Q: The target is a DUF5615 domain-containing protein from Bacteroidota, possibly just one domain of it.

Target sequence: MKILLDENLPVKLKFNLTEFDTYTVRDMSWNSYKNGALLKAAVENEFICFITSDKNIQFQHKLSELNLSFIILNIKLLKWEYIEPLVEKLKETIKTAEIGKIYSIHN

Starting nanobody, numbered sequentially: QVQLQESGGGLVQAGGSLRLSCAASGSISNINNMGWYRQAPGKEREFVATIYRDGDTGYADSVKGRFTISRDNAKNTVYLQMNSLKPEDTAVYYCAVIAGNPSNPGLVKAYWGQGTQVTVSS

Predicted complex (target, then binder):
Amino acid sequence: MKILLDENLPVKLKFNLTEFDTYTVRDMSWNSYKNGALLKAAVENEFICFITSDKNIQFQHKLSELNLSFIILNIKLLKWEYIEPLVEKLKETIKTAEIGKIYSIHN
Amino acid sequence: QVQLQESGGGLVQAGGSLRLSCAASGSISNINNMGWYRQAPGKEREFVATIYRDGDTGYADSVKGRFTISRDNAKNTVYLQMNSLKPEDTAVYYCAVIAGNPSNPGLVKAYWGQGTQVTVSS
Repeated sequence: MKILLDENLPVKLKFNLTEFDTYTVRDMSWNSYKNGALLKAAVENEFICFITSDKNIQFQHKLSELNLSFIILNIKLLKWEYIEPLVEKLKETIKTAEIGKIYSIHN
Repeated sequence: QVQLQESGGGLVQAGGSLRLSCAASGSISNINNMGWYRQAPGKEREFVATIYRDGDTGYADSVKGRFTISRDNAKNTVYLQMNSLKPEDTAVYYCAVIAGNPSNPGLVKAYWGQGTQVTVSS
């Protein structure tokens, strides 16, 4: 399963998702891409899941038409200590996520 | 098409040092970043260090201050200087490279080496 992590997520999250084929936006050199271009590049690069903390992504374009699943981490701060408790739920959500659907994960 | 060759592993006493290298060859394009992972017997593979094209680095907490990653972009080679080695560092060390395939340069993926054994005796 090829998984893309949004740029602002701590890199430690990638290193805690090693059971998946996990890449960051920085790994792909897509740091300057805006969301529309980013998501198009992700589909073209055979990603199946995009993980972000940006709650506004659900209101951008017709996400149901993209061959991606979307997972939003509902966290107070972009720090590892707020993400670490969500990792096990995140792994389970990745395994069951459906293409074109949006999932939100909180504590 | 992509070949990664790790070297520099071996047996060393606790407190000693080793320097690993990994040369990427074959049909490789646009190397984005290079890194090291390790796997001890009975454990999952874990991250050790990464270095990006611009020279920025990342380390696992367990190796910070003891290990230093570097790269030579002209040789497509990544290095891991391991100092103050502990028995807990005993593992097979794997090189990883994120790069595009020359046959399909827009498709980027991770490439893995076969691993080199590091054994730290007490």

A: All structures and outcomes here are computed predictions, plausible but untested by experiment.

Q: The first round pairs N32E in CDR1 with L107A in CDR3. How does it fare?

A: It is inferior to the starting design by the score, with no reliable pose. Binder N32 hydrogen-bonds to the backbone of target D27, and binder L107 lies against target N45 and E46. Glutamate may be repelled by D27, while alanine offers less packing surface.

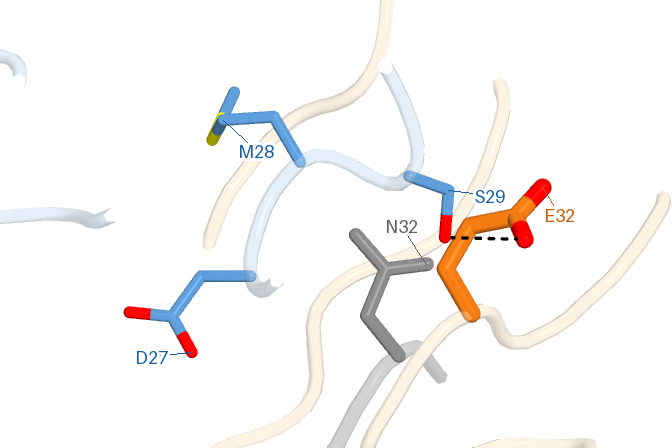
N32E beside target D27, M28 and S29, with the old side chain gray, the new one orange and target residues blue. Dashes in these pictures mark polar contacts in a single prediction; a bond that most other predictions lack is treated as absent in the text.

Q: What about T50V and Y52R, both in CDR2?

A: The pair is inferior, and its placement is uncertain. Binder T50 has no consistent contact, but Y52 rests against target R26. Arginine there would replace an aromatic partner with a like charge, a possible cause.

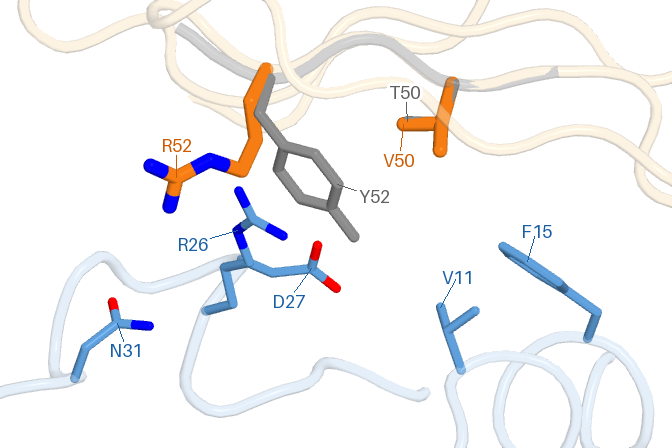
Y52R and T50V on the earlier pose, near target F15, R26 and D27.

Q: And N32D with A110V in CDR3?

A: Inferior too, without a dependable pose. Aspartate would bring negative charge toward target D27. Binder A110 touches target Y23 and hydrogen-bonds to it through the backbone, which branched valine might disturb. Either mutation could be responsible.

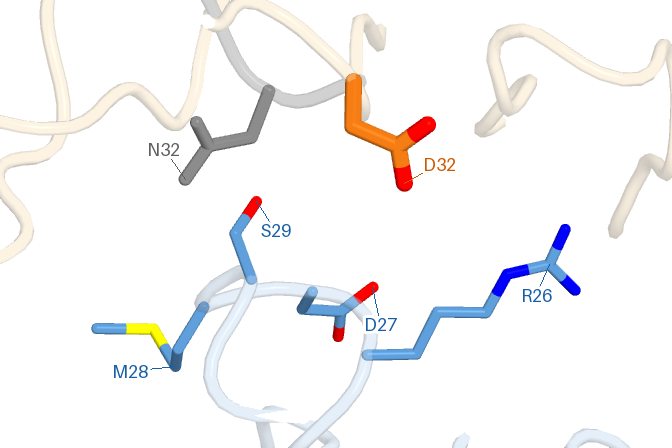
N32D near target R26, D27, M28 and S29.

Q: What does D54I do in CDR2?

A: The score is essentially unchanged, so the baseline stays. Isoleucine gives up the salt bridge to target R26 and only grazes it, while binder Y52 gains a hydrogen bond to target D27. The bridge seems dispensable, perhaps because binder D56 also pairs with R26.

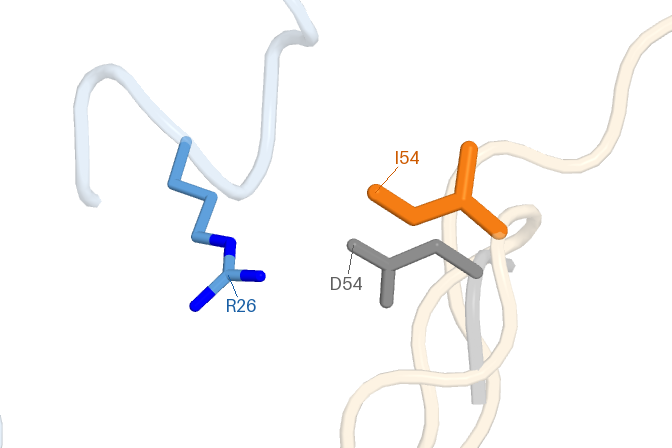
D54I beside target R26.

Q: How about N33D in CDR1?

A: It is inferior by the score, and the complex cannot be placed reliably. Binder N33 hydrogen-bonds to target D27. Aspartate is similar in shape but loses the amide donor and likely repels that acid.

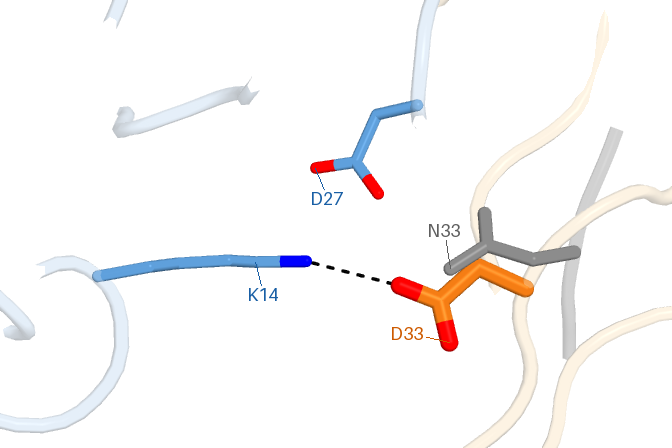
N33D near target K14 and D27.

Q: Next come V108I and K109R in CDR3.

A: This pair is superior and becomes the baseline. Like valine, I108 packs against target M28 and makes backbone hydrogen bonds to target K2 and N45. R109, like lysine, just brushes target Y23. These unchanged contacts do not explain the gain.

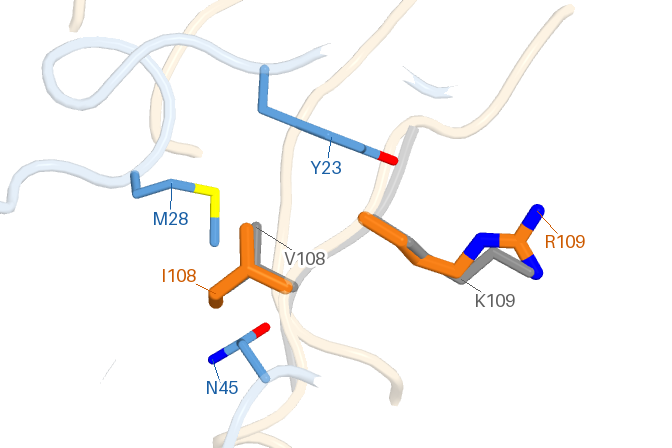
V108I and K109R near target Y23, M28 and N45.

Q: What happens with Y52D and L107S?

A: The result is far inferior, with no trustworthy pose. The original side chains pack against target R26 and against target N45 and E46, respectively. Small polar replacements probably sacrifice much of that surface.

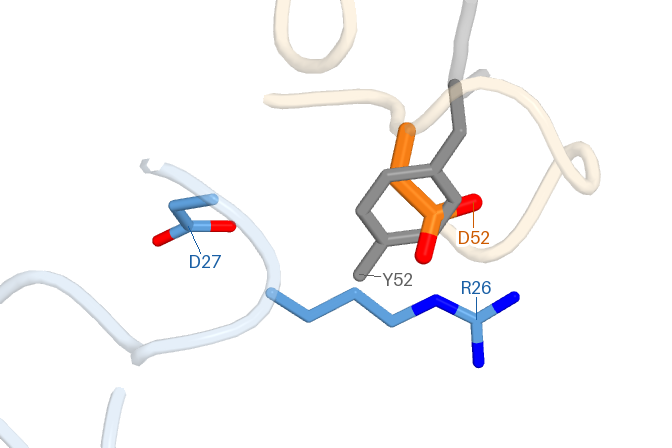
Y52D beside target R26 and D27.

Q: And I108Y together with A110V?

A: By the score it is far inferior, and the binder's placement is unresolved. Tyrosine may be too bulky where isoleucine meets target M28, endangering the backbone bonds nearby. Valine beside target Y23 could also contribute.

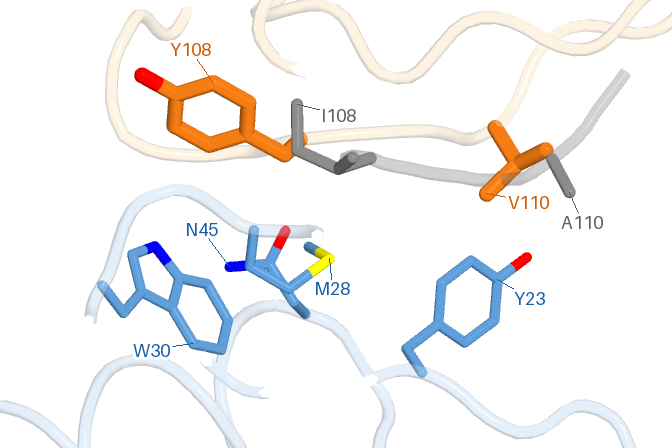
I108Y and A110V among target Y23, M28, W30 and N45.

Q: How do N32Q and Y52T compare?

A: They are far inferior to the baseline, and no convincing pose emerges. Glutamine keeps the amide but may overreach the backbone of target D27, while threonine lacks the ring that covers target R26. Their effects cannot be separated.

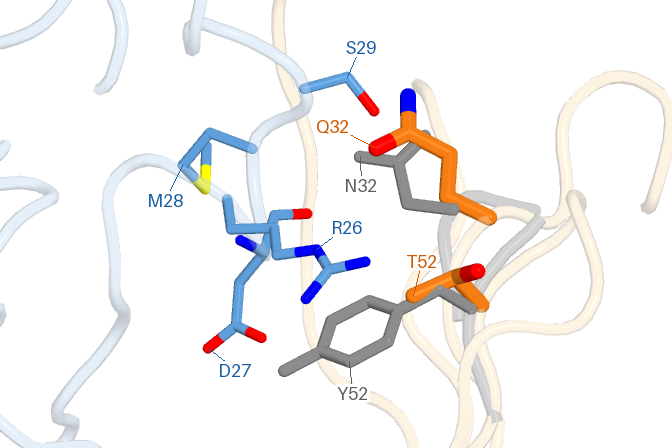
N32Q and Y52T on the earlier pose, near target R26, D27, M28 and S29.

Q: What about A110R alone?

A: It is far superior by the score and is carried forward. Arginine keeps alanine's contacts with target Y23, adding a salt bridge to target D21 and a hydrogen bond to the backbone of target T22. These apparently outweigh its closeness to positively charged target K14.

Elsewhere, binder N32, R45 and Y52 gain hydrogen bonds to target S29, T18 and D27, respectively. Binder N33 loses its bond to D27, and binder Y37 loses packing against target F15.

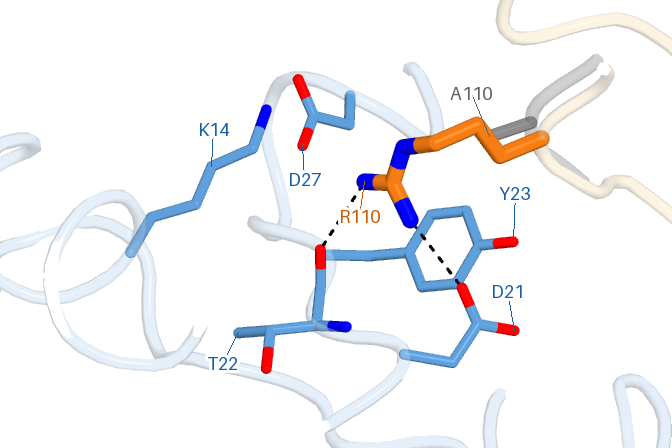
A110R among target K14, D21, T22, Y23 and D27.

Q: What does G106L do in CDR3?

A: It comes out about level and is not kept. The hydrogen bond to target N45 uses the binder's backbone, so leucine preserves it, but adds no packing. The bonds from binder R45 to target T18 and binder Y52 to target D27 disappear at little apparent cost.

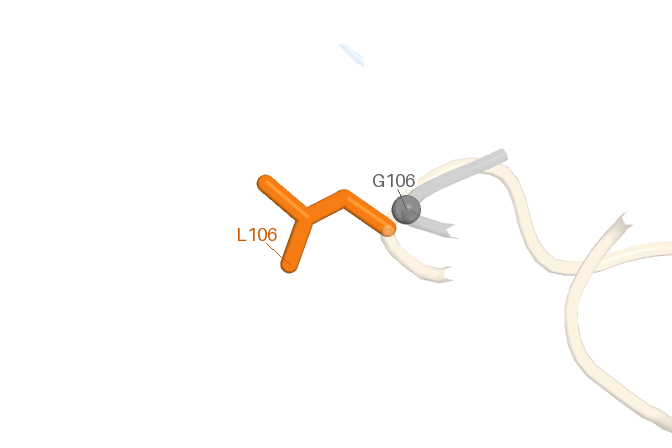
G106L, with no target residue close enough to draw.

Q: And N32R with Y52Q?

A: That variant is far inferior and has no reliable pose. Binder N32 bonds to target D27 and S29, where arginine may be too long. Glutamine removes the ring of binder Y52, which packs against target R26 and bonds to D27.

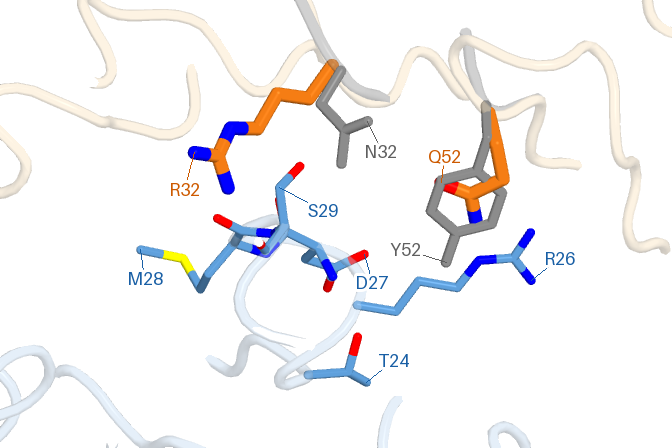
N32R and Y52Q on the earlier pose, near target R26, D27 and S29.

Q: Suppose Y52E is combined with G106L?

A: The combination is inferior by the score. E52 forms a salt bridge with target K14, but gives up tyrosine's contacts and sits near the like charge of target D27. L106 now scarcely reaches target N45, and binder D56 and L107 lose packing against target R26 and E46, respectively. Since G106L alone changes little, Y52E is the likelier cause.

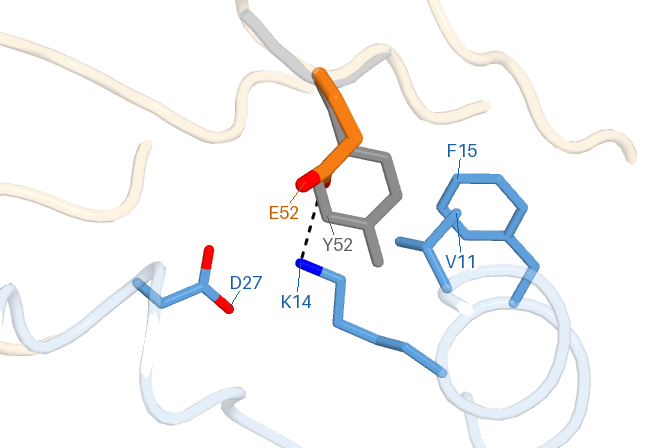
Y52E near target K14, F15 and D27, with the old binder laid onto the new pose.

Q: How about D54E with I98E in CDR3?

A: Far inferior. E54 loses the bridge to target R26. E98 still packs against target Y23 and gains a bridge to target K14, but puts an acid beside target D27, where isoleucine packed. Binder N33 regains its D27 bond, while binder R45 loses its bond to target T18. Losing the R26 bridge was tolerated earlier, so repulsion at 98 is the stronger suspect.

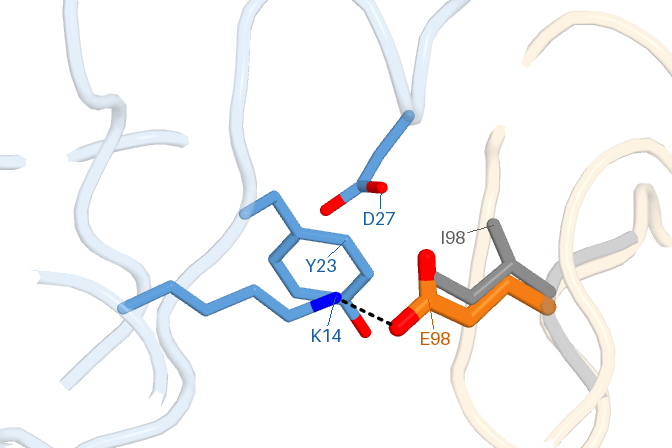
I98E among target K14, Y23 and D27.

Q: What comes of G100S and L107Y in CDR3?

A: The design is superior by the score and takes over as baseline. Y107 keeps leucine's packing against target N45 and E46 and adds a hydrogen bond to E46. Position 100 has no consistent contact before or after. Binder N33 also replaces Y52 in bonding to target D27. Tyrosine offers a plausible explanation, though serine could help by shaping the loop.

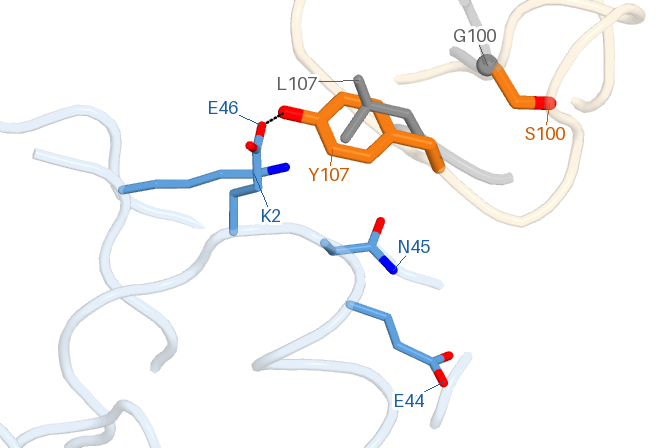
L107Y and G100S, with target K2, E44, N45 and E46.

Q: And D56I in CDR2 with R110T?

A: This variant is inferior, so the baseline stands. I56 loses the salt bridge and most contact with target R26. T110 hydrogen-bonds to target Y23 but no longer engages target D21 or T22. A new bond from binder N32 to the backbone of R26 apparently cannot compensate.

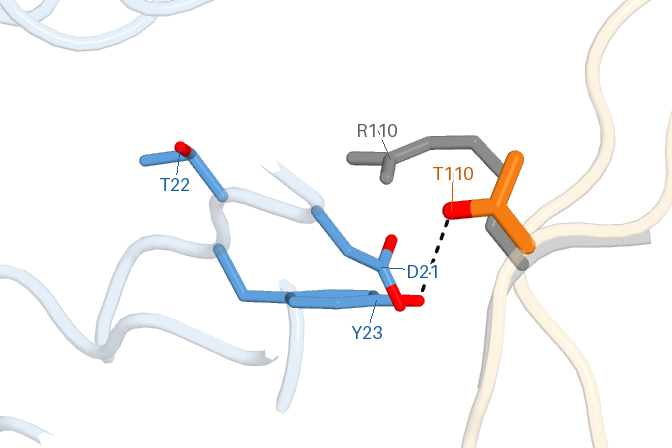
R110T beside target D21, T22 and Y23.

Q: Which design is best overall?

A: The one carrying G100S, L107Y, V108I, K109R and A110R. It is far superior to the start by the score, with a confidently predicted interface.

Final sequence: QVQLQESGGGLVQAGGSLRLSCAASGSISNINNMGWYRQAPGKEREFVATIYRDGDTGYADSVKGRFTISRDNAKNTVYLQMNSLKPEDTAVYYCAVIASNPSNPGYIRRYWGQGTQVTVSS

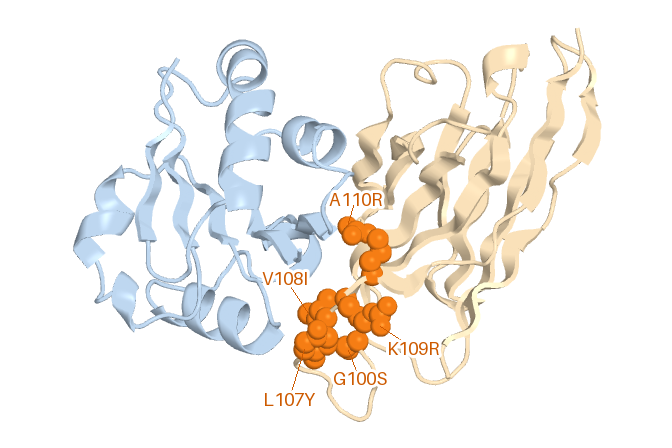
The final complex, with the target pale blue, the binder pale orange and the changed side chains as orange spheres.

Q: What does this target want from a binder?

A: In CDR3, the predictions favor arginine at 110 to reach target D21 and T22, the clearest individual gain. They also favor tyrosine at 107 against target N45 and E46, and a moderately sized aliphatic residue at 108 against target M28. The backbones of binder 106, 108 and 110 supply hydrogen bonds worth preserving.

Around target R26 and D27, they favor asparagines at binder 32 and 33, tyrosine at 52, aspartate at 56 and isoleucine at 98, though most of this evidence comes from paired mutations. Binder F47 against target F15 and binder D61 paired with target K12 persist but are never varied. The side chains at 54 and 106 appear more forgiving.

The predictions disfavor acids near target D27, even when they gain a bridge to target K14. Removing the ring at binder 52, shrinking 107 or putting a bulky aromatic at 108 also looks risky.